User: The target is a fatty acid-binding protein from Caligidae: MTPEYAGKYQRVSEENFESTLNELGLNFFLRKAALFSSPIMEISGKEDKWTIANSTLIKSIKMDFVFGVPFEEVSPDGRRCKTVVRREGLTRWITEQKALEEGKKDVVVIRDFSEDGKIINVMMTVGDVTSRQKFKKIS

The starting binder is a nanobody: EVQLVESGGGLVQPGRSLTLSCAASGFTGRLYIMGWYRQAPGKQRELVAAIRDGRTVYADSVKGRFTISRDNAKNSIYLQMNSLRPEDTALYYCAADEEGDNDTDYWGQGTQVTVSS

Computed backbone of the complex, before any changes:
């Protein structure tokens, strides 16, 4: 079954999130502020063209993409990246961010959608560090 | 160099209120996020509240009792602390980040708040 991807989702739990932020080079103030915020992720779109909008204390950002089509962006933490989002089956979206500046880290974000469309499990990997966040659909 | 100067700390009885102030100067860019952290003796520094463009976040231990606010014209933030408890006793630090710089943060020297009968 294809889940309903579109909606607003709020983070309800995390594991190891601060460690991935530290690996990205965020300072103590920003790591703690981000950890205690309750970000809203809004997904909208249809077919192959989608938007993921994140609203956090640190930054509100919007990622417009077409599956499989590379694009350039500035990540929430300020890295210039060449990014592509791909599907894996009906329930998994994989975002690969390749940093364009020397010395900056690449990031992989895997979004796993529950079949009923009410939960997104987010796995973020920066170098050798992985974190997990759970988002619950609120509208 | 960015300077953050806290004021307003003191000794107060439980249940009373106190307002902390922090004035920022010496920045070359925009201070996009500012906040209050605290550190009790023998404990790690912890978030109290932070603010960016009107959006706020609070530690669970202070929600409903503390309010952070910002006056951009004075480059200042404030922490209104109501219903103070002995466990709020700590050195309170002002902190800030400049826009475009995520790996450097700025901190004040701190202002002591002591809640004791």
């Amino acid at each position: 079954m294809t889940p309903e991807y579109a909606g607003k989702y709020q983070r309800v739990s995390e594991e190891n999130f601060e460690s991935t932020l530290n690996e990205l080079g965020l300072n103590f103030f920003l790591r703690k502020a981000a950890l205690f915020s309750s970000p809203i992720m809004e997904i909208s779109g249809k077919e192959d063209k989608w938007t993921i909008a994140n609203s956090t204390l640190i930054k509100s950002i919007k990622m417009d993409f077409v599956f499989g089509v590379p694009f350039e962006e500035v990540s929430p933490d300020g890295r210039r990246c060449k990014t592509v989002v791909r599907r894996e089956g009906l329930t998994r979206w994989i975002t690969e961010q390749k940093a364009l500046e020397e010395g900056k880290k690449d990031v992989v974000v895997i979004r796993d959608f529950s079949e009923d469309g009410k939960i997104i499990n987010v796995m973020m990997t920066v170098g050798d560090v992985t974190s997990r966040q759970k988002f619950k659909k609120i509208s | 160099e960015v300077q953050l100067v806290e004021s307003g700390g003191g000794l107060v009885q439980p249940g009373r209120s106190l307002t902390l102030s922090c004035a920022a100067s010496g920045f070359t860019g925009r201070l996009y996020i500012m906040g209050w952290y605290r550190q009790a003796p023998g404990k790690q520094r912890e978030l109290v509240a932070a603010i960016r463009d009107g959006r706020t976040v609070y530690a669970d231990s202070v929600k409903g009792r503390f309010t952070i606010s910002r006056d951009n014209a004075k480059n200042s933030i404030y922490l209104q602390m109501n219903s103070l408890r002995p466990e709020d006793t700590a050195l309170y630090y002002c902190a800030a980040d400049e826009e475009g710089d995520n790996d450097t943060d700025y901190w004040g020297q701190g202002t002591q708040v002591t809640v004791s009968s």

Where do they meet?

Expert: The site spans the target's helical residues F28, F29, L30, K32 and F36, and its loop residues N27, L57 and I58. Numbering runs sequentially along each chain, not by an antibody scheme. All structures and outcomes here are computed, with no measured affinities behind them.

User: Binder D105 rests against target N27 and F29 and hydrogen-bonds to the F29 backbone. How does D105Q change affinity?

Expert: Predicted affinity is about unchanged, so the start remains the baseline. Glutamine keeps those contacts, suggesting that the charge is dispensable, though binder N102 and T104 each lose a backbone hydrogen bond with target N27.

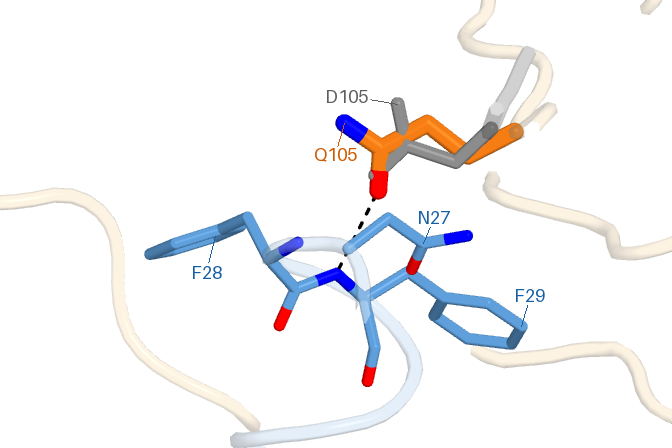
Binder D105Q is shown with the old side chain gray, the new one orange, and target N27, F28 and F29 blue. Only one of the repeated predictions is pictured each time, with dashes for its possible hydrogen bonds; the text counts only contacts that most of the models share.

User: Binder I33, in CDR1, lies against target F29 and L57. Does I33W undermine what the baseline does well?

Expert: Yes, predicted binding falls, and no reliable pose emerges. Tryptophan is probably too bulky for the space isoleucine fills.

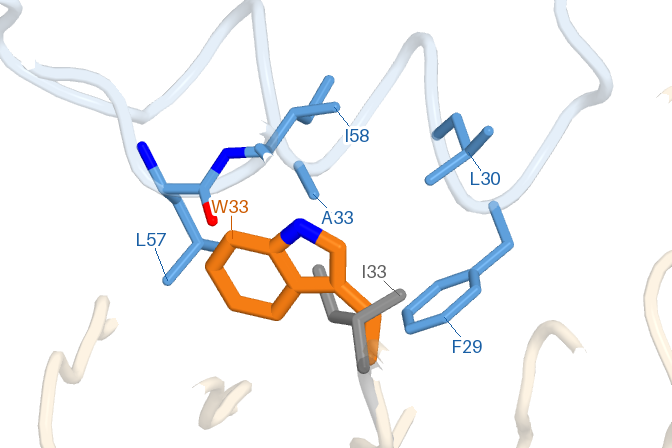
Binder I33W is overlaid on the baseline pose beside target F29, L30 and L57.

User: Binder V57 contacts target F36 and L57, while binder D105 bonds to the target's F29 backbone. Is V57Y/D105I a weaker or stronger partner?

Expert: Weaker, by prediction, with uncertain placement. Tyrosine may crowd its neighbours, and isoleucine's side chain cannot hydrogen-bond, but the two effects cannot be separated.

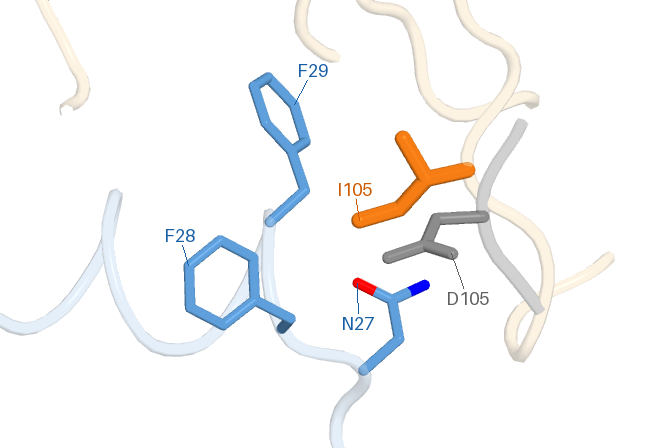
Binder D105I appears with target N27, F28 and F29.

User: Binder Y32 grazes target L30 and I58. Binder N102 contacts target L30 and hydrogen-bonds with N27 and D77. If Y32H/N102T were the only difference, would binding stay the same?

Expert: No, it is predicted to increase, making this the baseline. Binder H32 bonds to the target's I58 backbone, while binder R52 stops doing so, and both H32 and I33 now pack against that isoleucine. Binder T102 keeps the target N27 and L30 contacts but drops the D77 bond. A closer fit around target I58 may help, though neither mutation is tested alone.

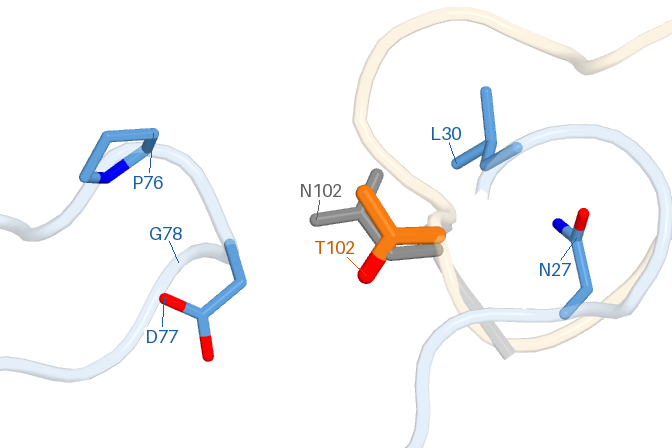
Binder N102T appears with target N27, L30 and D77.

User: Binder Y58 brushes target F36, and binder D103 skims target G25 and N27. Does the nanobody bind better with Y58I/D103L?

Expert: No, it is expected to bind worse, and its pose is unresolved. Such faint original contacts do not explain the loss.

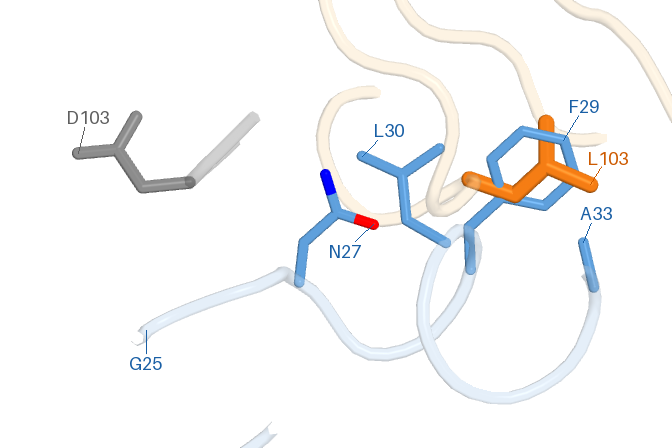
Binder D103L is overlaid on the baseline pose near target G25 and N27.

User: Binder A95, at the base of CDR3, sits against target F29. What does A95F do to the strength of the complex?

Expert: It greatly weakens the modelled complex, leaving no dependable pose. Alanine probably leaves room for the target's ring, which a second ring would take away.

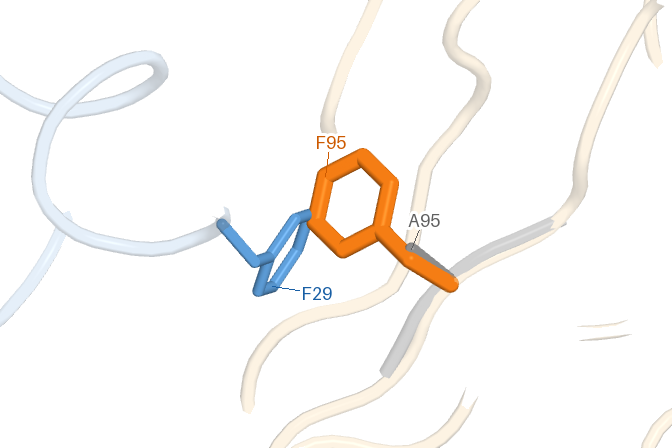
Binder A95F is overlaid on the baseline pose beside target F29.

User: Binder M34, in CDR1, hardly reaches target F29. How does M34E change affinity?

Expert: Predicted affinity drops sharply, with no trustworthy pose. This position usually faces a nanobody's core, so a buried charge may disturb the fold.

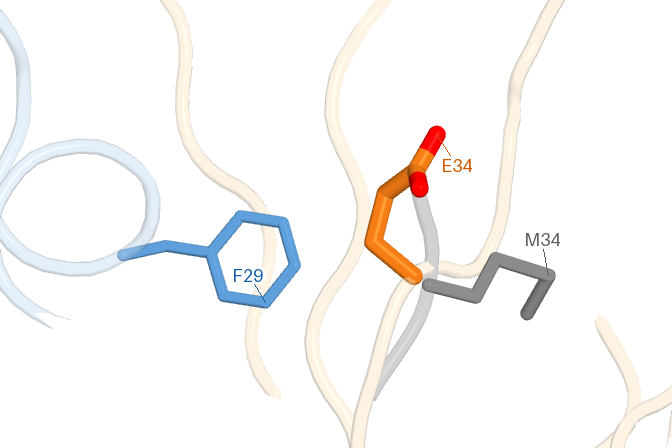
Binder M34E is superimposed on the baseline pose with target F29.

User: In CDR2, binder R52 lies along target L57 and I58 and bonds to the T56 and L57 backbones. Binder A59 grazes target F36. Does R52Q/A59I undermine the baseline?

Expert: Yes, computed binding declines. Binder Q52 only brushes target L57, and binder I59 finds no lasting contact. Losing arginine's reach is a plausible cause, although A59I may contribute.

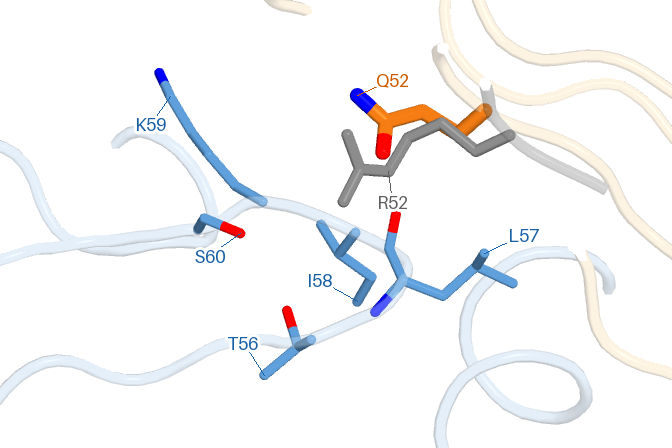
Binder R52Q appears with target T56, L57 and I58.

User: Binder R55 hydrogen-bonds to target S55 and the S55 and T56 backbones, and leans on T56 and L57. Is R55K a weaker or stronger partner?

Expert: Neither, by prediction, so the baseline keeps arginine. Lysine retains only a hydrogen bond to target S55, suggesting that the other contacts add little.

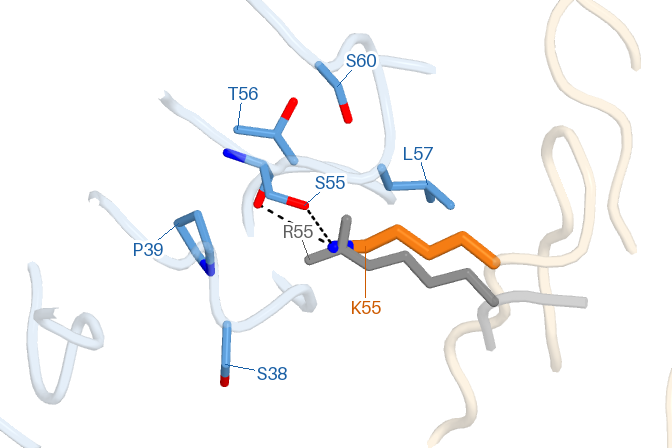
Binder R55K appears with target S55, T56 and L57.

User: Binder H32 touches target I58 and bonds to its backbone, while binder G35 scarcely meets target F29. With H32M/G35F, would binding stay the same?

Expert: No, it is predicted to fall steeply, with no clear pose. Methionine cannot replace histidine's hydrogen bond, and phenylalanine may not fit where glycine sits. Either could be responsible.

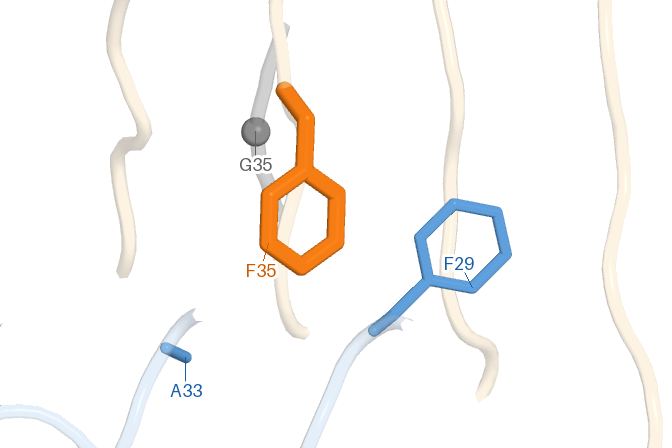
Binder G35F appears with target F29.

User: Binder D97 bonds to target N27 and contacts F29 and L30. Binder D103 skims target G25 and N27. Is binding better with D97G/D103N?

Expert: No, predicted binding is worse and the placement uncertain. Glycine removes a packing side chain and may loosen CDR3, but D103N could also matter.

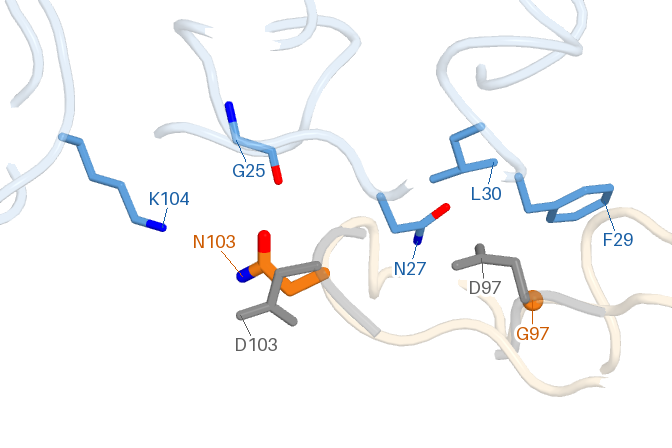
Binder D97G/D103N appears with target G25, N27, F29 and L30.

User: Binder H32 holds target I58, and binder D97 meets target N27, F29 and L30. What does H32D/D97N do to the complex?

Expert: It is expected to weaken it. Binder N97 preserves aspartate's contacts, but binder D32 makes no steady contact. Binder R52 also loses its bonds to the target's T56 and L57 backbones, and binder R55 leaves target L57. This points toward H32D without isolating it.

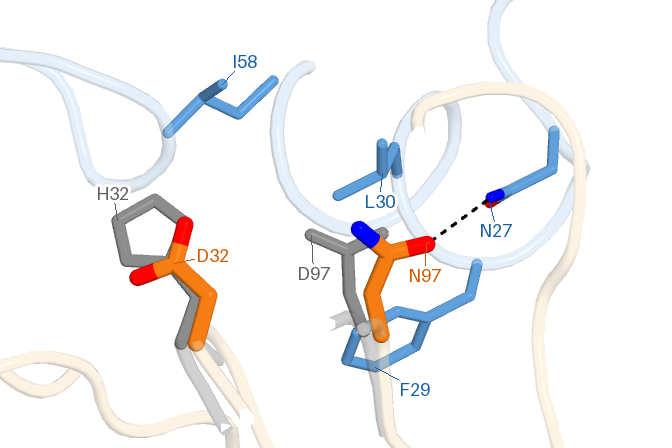
Binder H32D/D97N appears with target N27, F29, L30 and I58.

User: Binder G29, in CDR1, has no stable target contact, and binder D103 lightly touches target G25 and N27. How does G29F/D103S change affinity?

Expert: It raises predicted affinity, and both mutations join the baseline. The new phenylalanine makes no steady contact, and serine touches as lightly as aspartate. Binder A59 settles against target F36, while packing is lost from binder H32 and I33 to target I58, and from binder R55 to target L57. These contacts do not explain the gain; loop shape might.

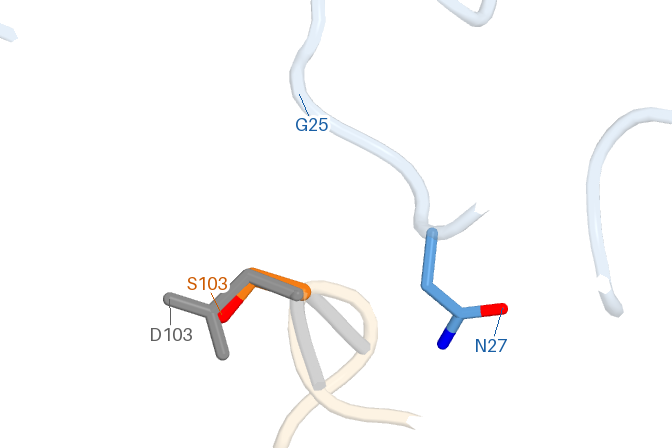
Binder D103S appears with target G25 and N27.

User: Binder A95 adjoins target F29. Does A95N undermine the baseline?

Expert: Yes, predicted binding suffers badly, and no pose is convincing. As with phenylalanine, the likely problem is size, here compounded by a polar amide beside a hydrophobic ring.

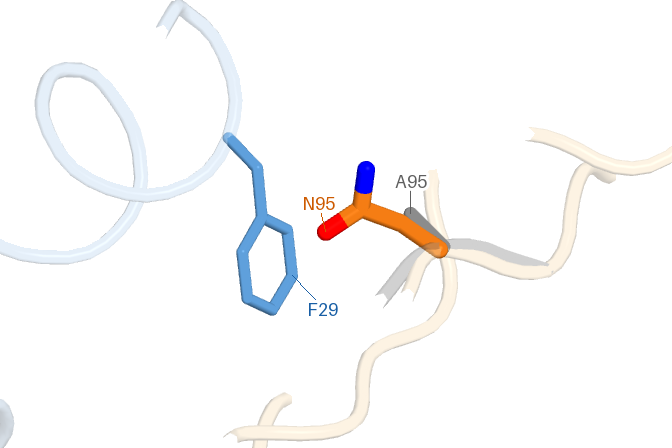
Binder A95N is overlaid on the baseline pose beside target F29.

User: Binder D101, in CDR3, just reaches target N27. Is D101H a weaker or stronger partner?

Expert: Much weaker, by prediction. Histidine's contact is equally faint, but binder A59 leaves target F36, and binder D105 loses a bond to the target's F28 backbone. Aspartate may support the loop's conformation, since its direct contact cannot explain so large a drop.

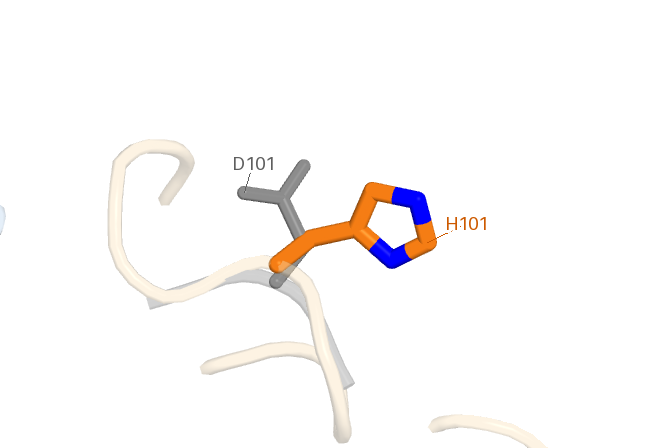
Binder D101H is shown with no target residue close enough to draw.

User: Binder S103 grazes target G25 and N27. If S103T were the only difference, would binding stay the same?

Expert: Yes, computed binding is about the same, and serine stays. Threonine grazes the same residues, so its extra methyl group seems to matter little.

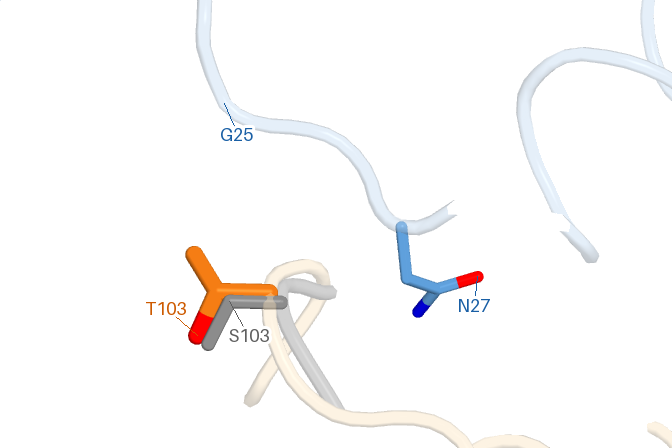
Binder S103T appears with target G25 and N27.

User: Binder D97 hydrogen-bonds to target N27 while lying against F29 and L30. Does the nanobody bind better with D97V?

Expert: Yes, it is predicted to, and this becomes the baseline. Valine gives up the hydrogen bond but keeps the packing. Binder D60 gains contact with target F36, while binder Y37 and R52 lose bonds to the target's A33 and T56 backbones, respectively. A nonpolar side chain probably suits these hydrophobic neighbours, since burying aspartate means stripping water from a charge.

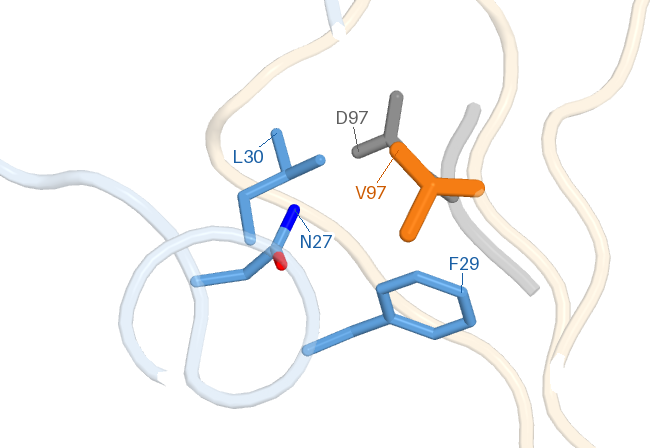
Binder D97V appears with target N27, F29 and L30.

User: Binder R52 rests on target L57 and I58. What does R52Y do to the complex?

Expert: It weakens the modelled complex. Tyrosine keeps only target I58, and binder A50, R55 and V57 lose packing against target F29, S55 and F36, respectively. A rigid ring may follow this loop less well than flexible arginine, shifting CDR2.

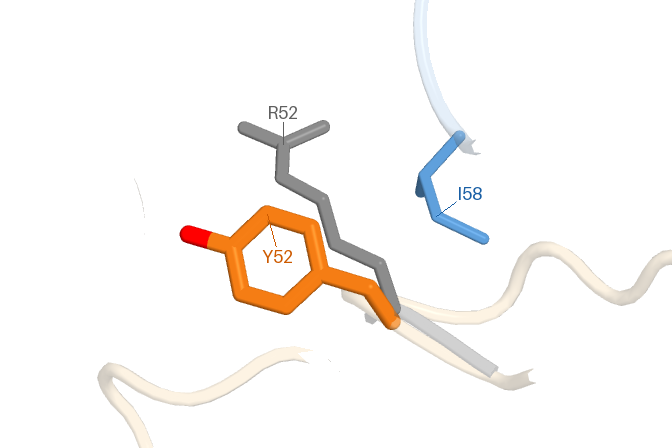
Binder R52Y appears beside target I58, with the baseline overlaid on the variant's pose.

User: Which design ranks highest overall?

Expert: The one carrying G29F/Y32H/D97V/N102T/D103S: EVQLVESGGGLVQPGRSLTLSCAASGFTFRLHIMGWYRQAPGKQRELVAAIRDGRTVYADSVKGRFTISRDNAKNSIYLQMNSLRPEDTALYYCAAVEEGDTSTDYWGQGTQVTVSS

Its predicted binding is far better than the start's, with moderate confidence in the interface.

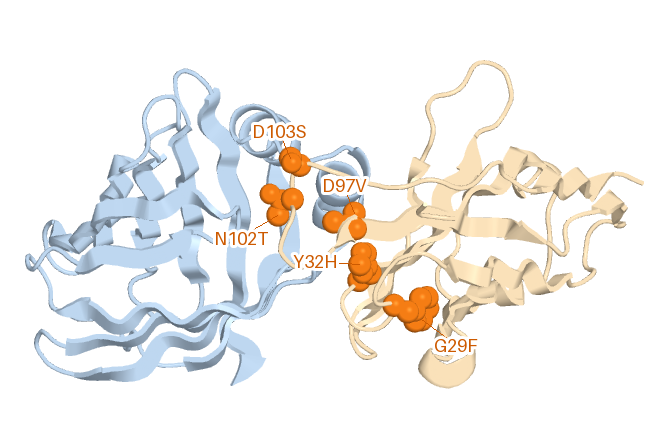
The whole final complex shows the target in pale blue, the binder in pale orange and the mutated side chains as orange spheres.

User: What does this target want from a binder?

Expert: The predictions favor a hydrophobic cradle for target F28 and F29, including binder I33, aromatic Y37 and W107, small A95 and nonpolar V97. Binder L47, V57 and A59 cover target F36, and the long binder R52 lies along target L57 and I58. Hydrogen bonds tie the binder's T102 and T104 backbones to target N27, and binder D105 to the target's F28 and F29 backbones.

On the binder, lysine at 55, threonine at 103 and glutamine at 105 appear tolerated, while Y32H/N102T and G29F/D103S are supported only as pairs. The predictions argue against tryptophan at 33, larger side chains at 95 and tyrosine at 52. They also favor keeping binder M34 and D101, where the tested replacements are very costly even though both residues hardly touch the target.